# Mutating a nanobody against a TetR family protein

The target is a tetracycline repressor TetR C-terminal domain-containing protein from Pseudonocardiaceae.

Target sequence: MKPGSDPVSPELREGIALLAAYLLSSGRRLLEETPGYALYRLLEGARRALELLETAGEATPDLVAVRSQLDGVVFGPPADRDFATLLDNLCAGLVTALTQPDTAAEPAP

Starting nanobody, numbered sequentially along the chain: QVQLVESGGGLVQAGGSLRLSCAASGSILRANNVGWYRQAPGKQRELVAAITVLGTTTYADSVKGRFTLSRDNAKNTVYLQMNSLKPEDTAVYYCNVVRDQNYWGQGTQVTVSS

Predicted structure:
């Protein structure tokens, strides 16, 4: 094992700090915006977090798939959608991505 | 106030090329996804290409493979290279922050003749 061999790059550090600033700024704007626009700010925040993982080389194919779905919402044409269903599906996709089969194949003690 | 300025439009024959420029502040480009939109007469404005804060590009199906978006951070400019132009690409082109629709510039006219 090589402890400390993979430090966070300056680019990733800056990307995370800018994402934090985006989320704080978005929270401030939620006090003034309609709920529909506020929702898109949260979707972009999630999309950006997953994109950061991809640029760091740390995104699994399942996480890339969730980011791709978010791209379709953020960059796609405006649509009258059931956002509750959309958000439930995105959250389920993230849960699936984070509970990969390797956690189910533990070696015997 | 956020301001993005479009330029580079013109008249071109079908099959030709144009390069559009979007001048923005460096703070806009570091903090926002920036997109090129187009609006033909009688149609709704549509997003045709976008570049994310992290530099990833996405394209509408109608322009994929023909249009290329790039960013030059030293010049604070986003470029849209449009190749293999078709008459249906005729529109006023605008650049803006994606999902932030507070301000639209004058746009730049692209006319593709057959």
């Amino acid at each position: 094992m090589k402890p400390g061999s993979d430090p966070v790059s300056p680019e990733l550090r800056e990307g995370i700090a800018l994402l934090a600033a985006y989320l704080l700024s978005s929270g401030r704007r939620l006090l003034e915006e309609t709920p529909g626009y506020a929702l898109y700010r949260l979707l972009e925040g999630a999309r950006r977090a997953l994109e950061l993982l991809e640029t760091a080389g740390e995104a699994t194919p399942d996480l890339v798939a969730v980011r791709s779905q978010l791209d379709g919402v953020v960059f796609g044409p405006p649509a009258d959608r059931d956002f509750a269903t959309l958000l439930d599906n995105l959250c389920a996709g993230l849960v699936t991505a984070l509970t990969q089969p390797d956690t189910a194949a533990e070696p015997a003690p | 106030q956020v301001q993005l300025v479009e330029s580079g439009g013109g008249l071109v024959q079908a099959g030709g090329s144009l390069r559009l420029s979007c001048a923005a502040s460096g703070s806009i480009l570091r903090a926002n996804n920036v997109g090129w939109y187009r609006q033909a007469p009688g149609k709704q404005r549509e997003l045709v290409a976008a570049i994310t804060v992290l530099g990833t590009t996405t394209y509408a199906d109608s322009v994929k493979g023909r249009f290329t978006l790039s960013r030059d951070n030293a010049k604070n400019t986003v470029y849209l290279q449009m190749n293999s132009l078709k008459p249906e690409d005729t529109a006023v082109y605008y650049c803006n922050v994606v999902r932030d629709q507070n301000y639209w510039g004058q746009g730049t006219q692209v006319t593709v003749s057959s």

All structures and binding effects described here are computed, not measured.

1. The binder is modified through Thr52Asn/Arg99Thr, and its predicted affinity falls sharply. In the starting nanobody, Thr52 in CDR2 hydrogen-bonds to target Glu51, while Arg99 in CDR3 bonds to the target backbone at Val73, Val74 and Gly76. Threonine is probably too short to replace that arginine, but the variant cannot be placed reliably on the target. The starting sequence remains the working design.

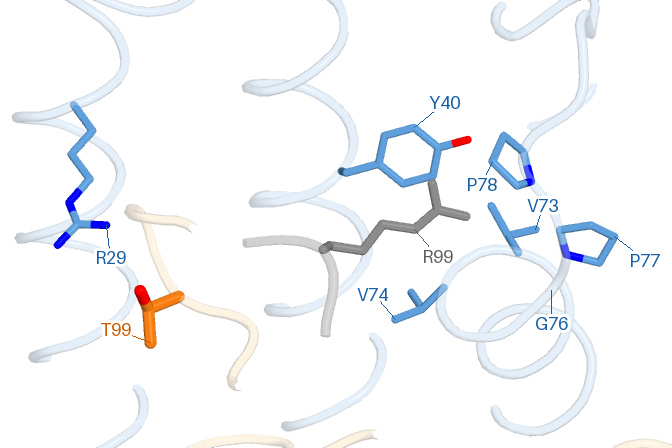
Arg99Thr overlaid on the earlier pose, with the old side chain gray, the new one orange and target residues, including Tyr40 and Val74, blue. The close-ups each come from a single predicted structure, whose polar contacts are dashed; only those that persist from model to model count as bonds in the text.

2. Next to the working design, the Ala31Leu/Gln101Gly variant is predicted to bind better. Leu31 in CDR1 keeps the backbone hydrogen bond to target Arg48 and adds a nonpolar contact with target Ala21. Position 101 has no lasting contact in either form, but its neighbor Asp100 gains a salt bridge to target Arg41. Either gain could matter, and both mutations are carried forward.

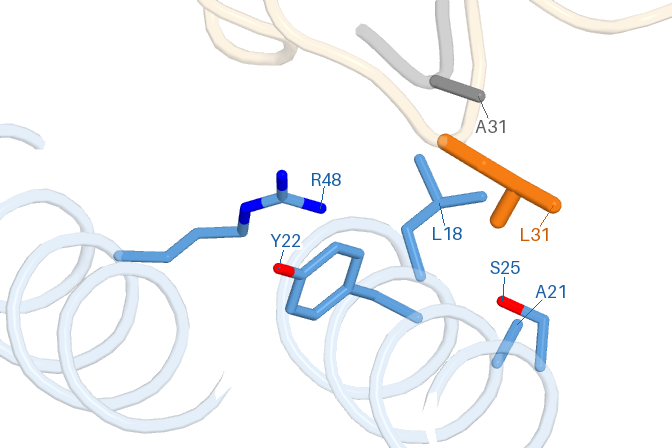
Ala31Leu beside target Leu18, Ala21 and Arg48.

3. Against the target, the Arg99His/Asp100Gly form performs better in the prediction than the working design. His99 still lies against target Tyr40 and Val74 and bonds to the Val74 backbone, though arginine's other hydrogen bonds go. Gly100 trades salt bridges with target Arg29 and Arg41 for a backbone bond to Arg41. It also removes a negative charge near target Glu33, and relief of that repulsion may help offset the losses. Both mutations are kept.

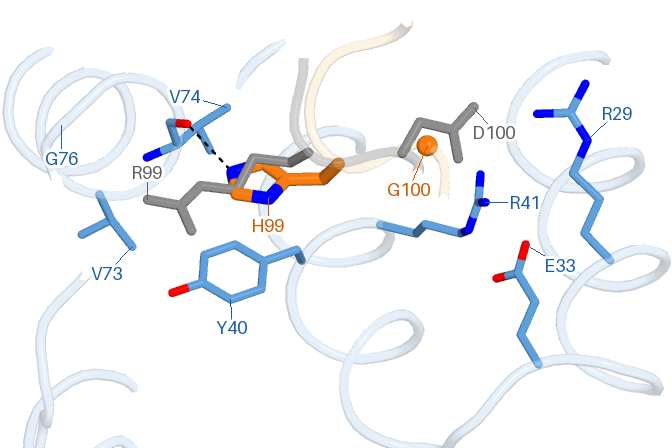
Arg99His/Asp100Gly with target Arg29, Glu33, Tyr40, Arg41 and Val74.

4. Were the binder to take on Leu31Met/Asn32Asp, the expected result would be weaker binding. Met31 keeps leucine's contacts and reaches target Ser25, while Asp32 turns a loosely engaged CDR1 position into a salt bridge with target Arg29. These contacts do not explain the decline, and the pair is dropped.

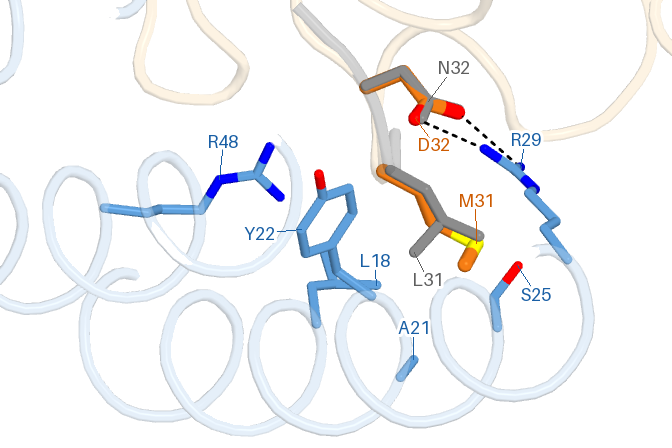
Leu31Met/Asn32Asp near target Ala21, Ser25 and Arg29.

5. With Asn33Tyr/Gly101Tyr, the binder's computed affinity falls steeply. Asn33 in CDR1 hydrogen-bonds to target Glu44 and rests against target Phe75, whereas Gly101 only grazes the target. No dependable complex emerges for the variant. A bulky ring may not fit where Asn33 sits, though either tyrosine could be responsible.

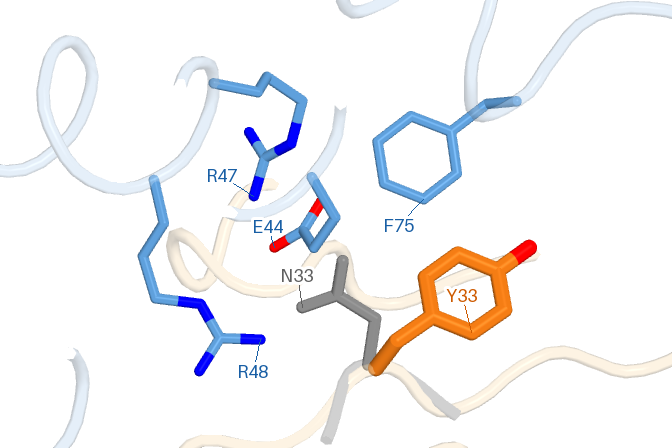
Asn33Tyr overlaid on the earlier pose, with target Glu44 and Phe75.

6. Compared with the working design, the Gly100Asp/Asn102Gly variant is predicted to bind worse. Asp100 regains its salt bridge to target Arg29 but loses the backbone bond to target Arg41, and Gly102 gives up asparagine's hydrogen bonds to target Tyr37. The restored charge pair apparently cannot compensate, even with a new contact between binder Leu31 and target Leu18.

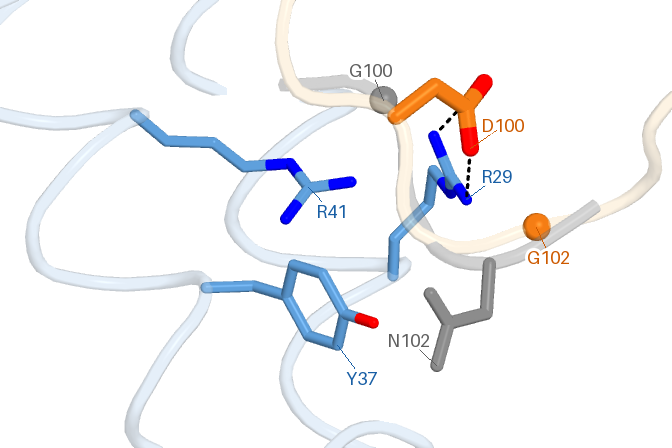
Gly100Asp/Asn102Gly with target Arg29, Tyr37 and Arg41.

7. The Thr52Ser/His99Gly form performs worse in the model than the working design. Ser52 keeps the hydrogen bond to target Glu51 but, lacking threonine's methyl group, loses the packing against that residue and target Phe75. Gly99 surrenders histidine's hold on target Tyr40 and Val74. Although binder Val98 now meets Val74, lost packing is a plausible cause.

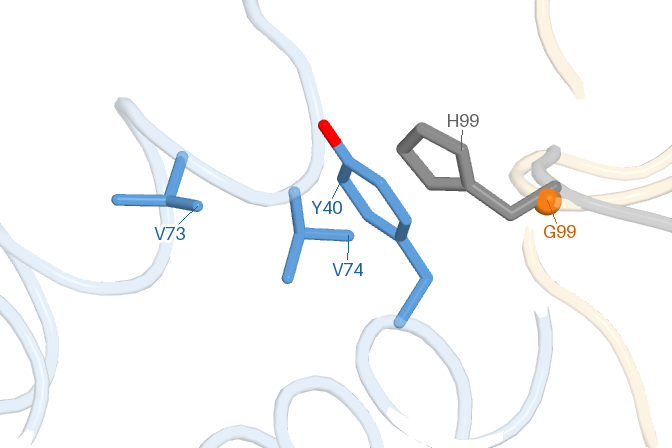
His99Gly beside target Tyr40, Val73 and Val74.

8. Adopting Leu54Phe/Gly101Met would bring a large loss of predicted binding. Phe54 in CDR2 retains leucine's contacts with target Glu51 and Leu52 and adds target Arg48, while Met101 reaches target Arg29. The added contacts leave the loss unexplained, a reminder that touching more of the target need not mean fitting it better.

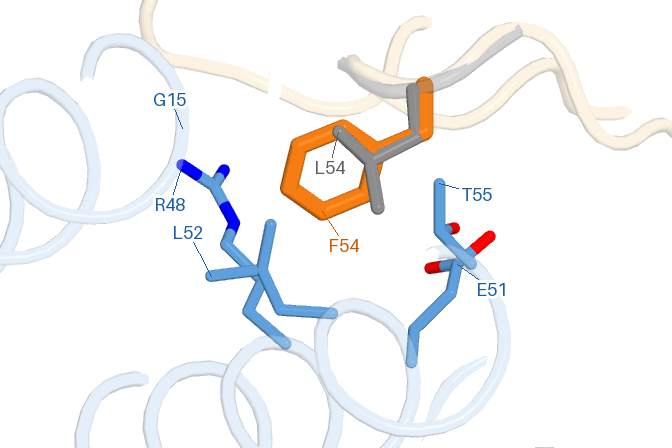
Leu54Phe with target Arg48, Glu51 and Leu52.

9. The binder is altered through Arg30Thr/Leu31Ser, and its modelled affinity drops sharply. In the working design, these CDR1 residues lean on target Leu18 and Ala21, respectively. Short polar side chains would probably cover that nonpolar patch poorly, but the variant's placement is too uncertain to show it.

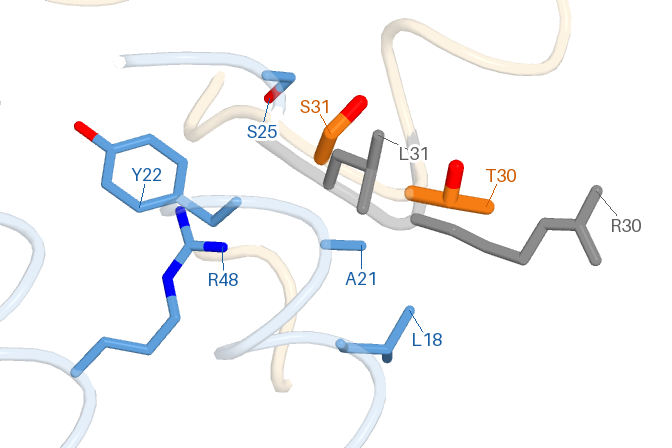
Arg30Thr/Leu31Ser near target Leu18, Ala21 and Arg48.

10. Next to the working design, the Thr58Pro/Gly100Ser variant is expected to bind worse. Pro58 in CDR2 still meets target Phe75, but Ser100 loses the backbone bond to target Arg41. Elsewhere, binder Asn102 loses a hydrogen bond to target Tyr37, and binder Thr52 its packing against target Glu51. Glycine at 100 may allow a loop shape that serine and aspartate favor less, though neither is tested alone.

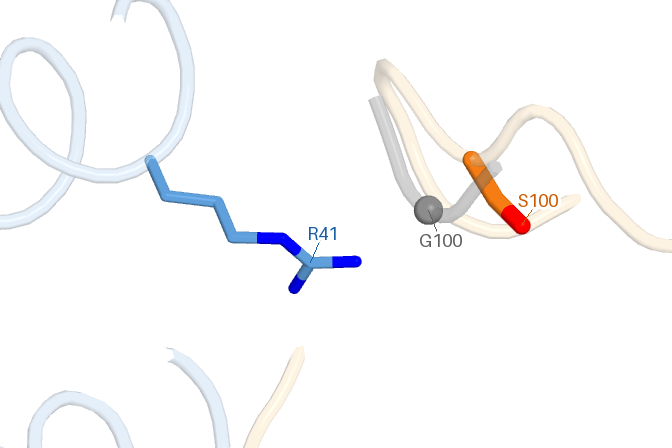
Gly100Ser beside target Arg41.

11. Against the target, the Val53Pro/Asn102Gly form is predicted to perform about on a par with the working design. Pro53 in CDR2 sits against target Arg48 as valine does, Gly102 loses the bonds to target Tyr37, and binder Thr52 slips off target Phe75. Unless proline compensates, the Tyr37 bonds seem dispensable, which points toward Asp100 as the liability in variant 6. The working design is unchanged.

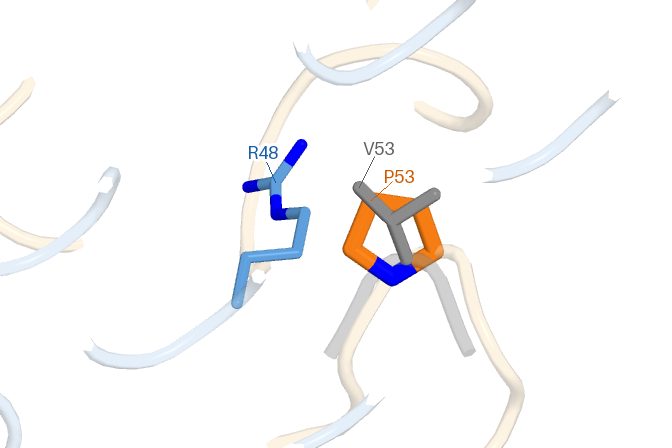
Val53Pro beside target Arg48.

12. Were the binder to take on Leu31Met/Ala50Leu, predicted binding would weaken greatly. Met31 keeps leucine's contacts, and Leu50 in CDR2 still touches target Phe75, but binder Asn33 and Thr58 both lose that ring. The larger side chain at 50 may crowd its neighbors away. Met31, also present in variant 4, could share the blame.

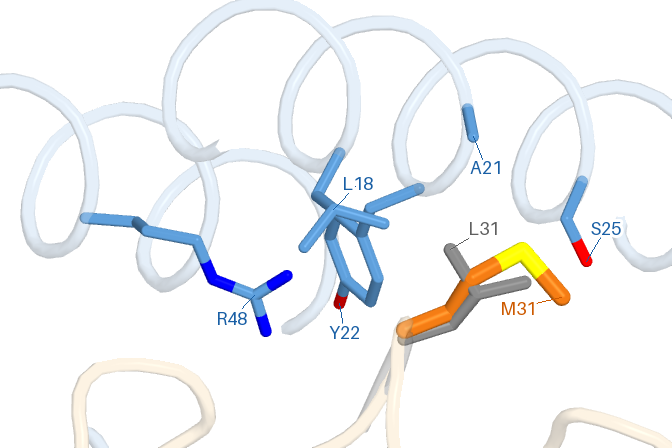
Leu31Met with target Ala21, Ser25 and Arg48.

13. With Leu31Tyr/Leu54Glu, computed affinity falls a long way, and no trustworthy arrangement of the complex is found. Leu31 normally contacts target Ala21, where tyrosine may be too large. Leu54 lies on target Glu51 and Leu52, so glutamate would put a negative charge beside both a like charge and a hydrophobic side chain.

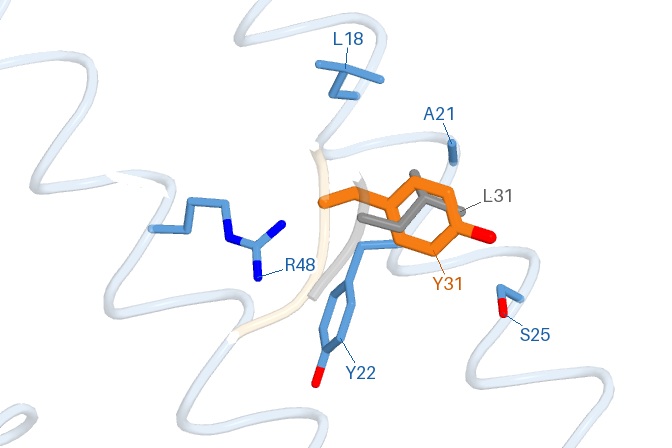
Leu31Tyr near target Leu18, Ala21 and Tyr22.

14. Set beside the working design, the Asn33Ser/Thr52Ala variant is predicted to bind far worse. The original residues hydrogen-bond to target Glu44 and Glu51, respectively, and both touch target Phe75. Alanine has no hydroxyl to offer, and serine may not reach as asparagine does. This remains an inference, since the variant has no well-defined position on the target.

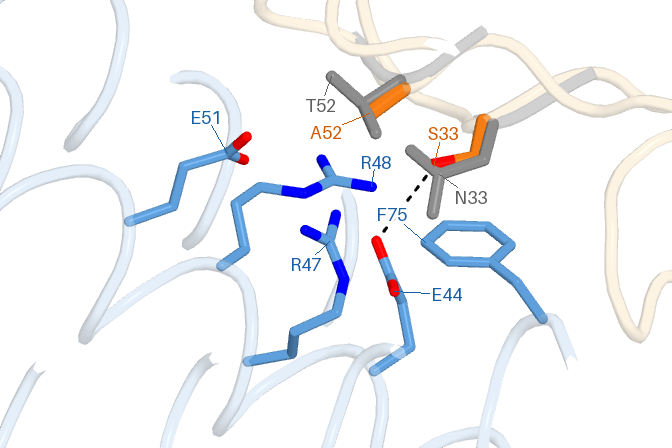
Asn33Ser/Thr52Ala with target Glu44, Glu51 and Phe75.

15. The Thr52Ser/Leu54Phe form performs far worse in the prediction than the working design. Ser52 again keeps its bond to target Glu51 while losing its packing, and Phe54 spreads onto target Gly15, Leu18 and Arg48. Both variants carrying Phe54 suffer large losses, suggesting that the rigid ring suits this helical surface less well than leucine, although neither isolates it.

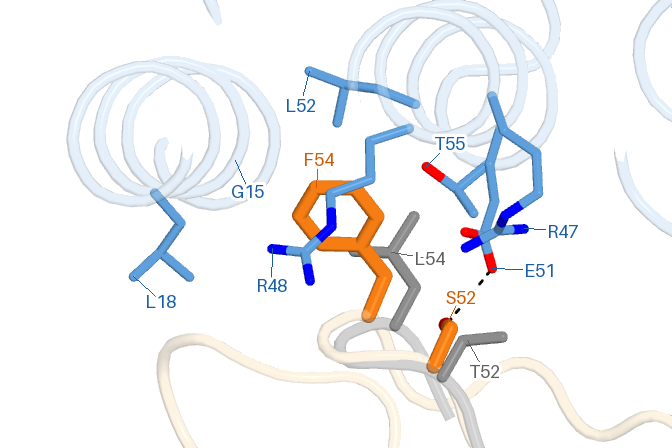
Thr52Ser/Leu54Phe among target Gly15, Leu18, Arg48, Glu51 and Leu52.

16. Taking on Asn33Glu/Thr56Tyr would cost the binder much of its predicted affinity. Asn33 hydrogen-bonds to target Glu44, and Thr56 in CDR2 to target Glu51. Glutamate would probably repel the first partner, and tyrosine's hydroxyl may overshoot the second. The modelled complex is too uncertain to show new contacts.

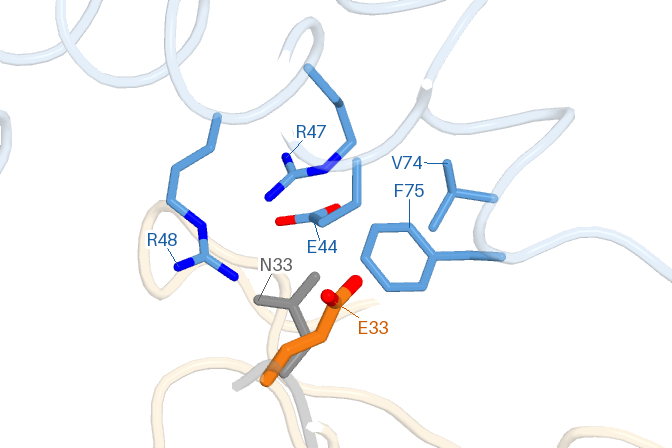
Asn33Glu overlaid on the earlier pose, with target Glu44, Arg47 and Phe75.

17. The binder is modified through Asn33Tyr/Thr58Gly, and its expected affinity falls heavily. Both original residues flank target Phe75, so the pair plausibly crowds one side of the ring, leaves a gap on another and forfeits the bond to target Glu44. As with every variant altering Asn33, no reliable binding mode appears.

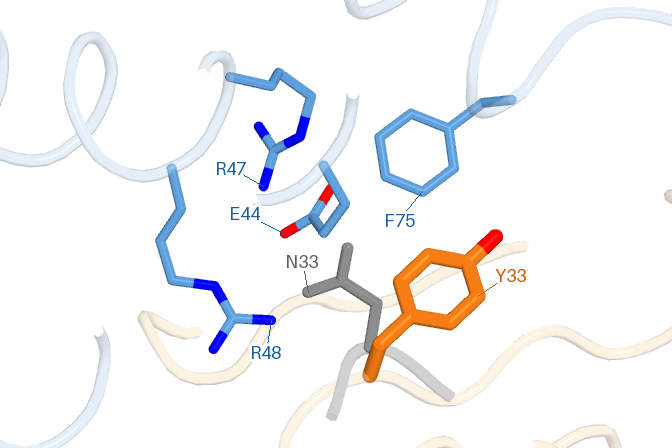
Asn33Tyr overlaid on the earlier pose, near target Glu44, Arg48 and Phe75.

18. Next to the working design, the Asn32Trp/Thr56Ser variant is predicted to bind better. Where Asn32 only brushes the surface, Trp32 lies against target Tyr22, Ser25, Ser26, Arg29 and Arg41. A broad indole ring suits aromatic neighbors and the flat ends of arginines. Ser56 preserves the bond to target Glu51, although binder Thr52 loses its packing there. Trp32 is the likelier source of the gain, but the mutations come together, and both are kept.

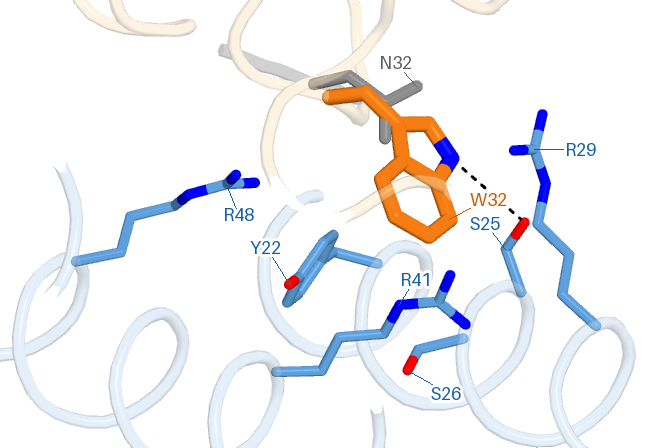
Asn32Trp among target Tyr22, Ser25, Ser26, Arg29 and Arg41.

The best design overall is variant 18, which carries Ala31Leu/Asn32Trp/Thr56Ser/Arg99His/Asp100Gly/Gln101Gly. It is predicted to bind far better than the starting nanobody, and its interface is modelled with confidence.

Final sequence: QVQLVESGGGLVQAGGSLRLSCAASGSILRLWNVGWYRQAPGKQRELVAAITVLGSTTYADSVKGRFTLSRDNAKNTVYLQMNSLKPEDTAVYYCNVVHGGNYWGQGTQVTVSS

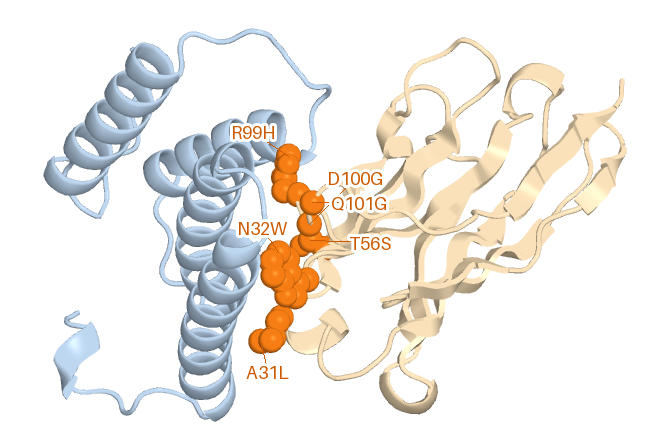
The final complex, with the target pale blue, the binder pale orange and side chains that differ from the start as orange spheres.

Against this target, the predictions favor a binder that surrounds target Phe75 with Asn33, Leu47, Ala50, Thr52, Thr58 and Val98, and that offers the nearby glutamates compact, neutral hydrogen-bond donors: Asn33 for target Glu44, and Thr52 plus serine or threonine at 56 for target Glu51. Around this core, they favor leucines at 31 and 54 and a broad aromatic side chain at 32. In CDR3, they prefer histidine at 99 against target Tyr40 and Val74, followed by glycines whose backbone bonds to target Arg29, Tyr37 and Arg41. Positions 53 and 102 appear more tolerant.

Because the mutations come in pairs, advice on any single position is an inference. With that caution, the predictions argue against replacing Asn33 or Thr52, enlarging Ala50, exchanging either favored leucine for a bulkier or polar residue, and putting side chains back at 100 and 101. They also give no encouragement to acidic residues at 32, 33, 54 or 100, despite the target's many arginines.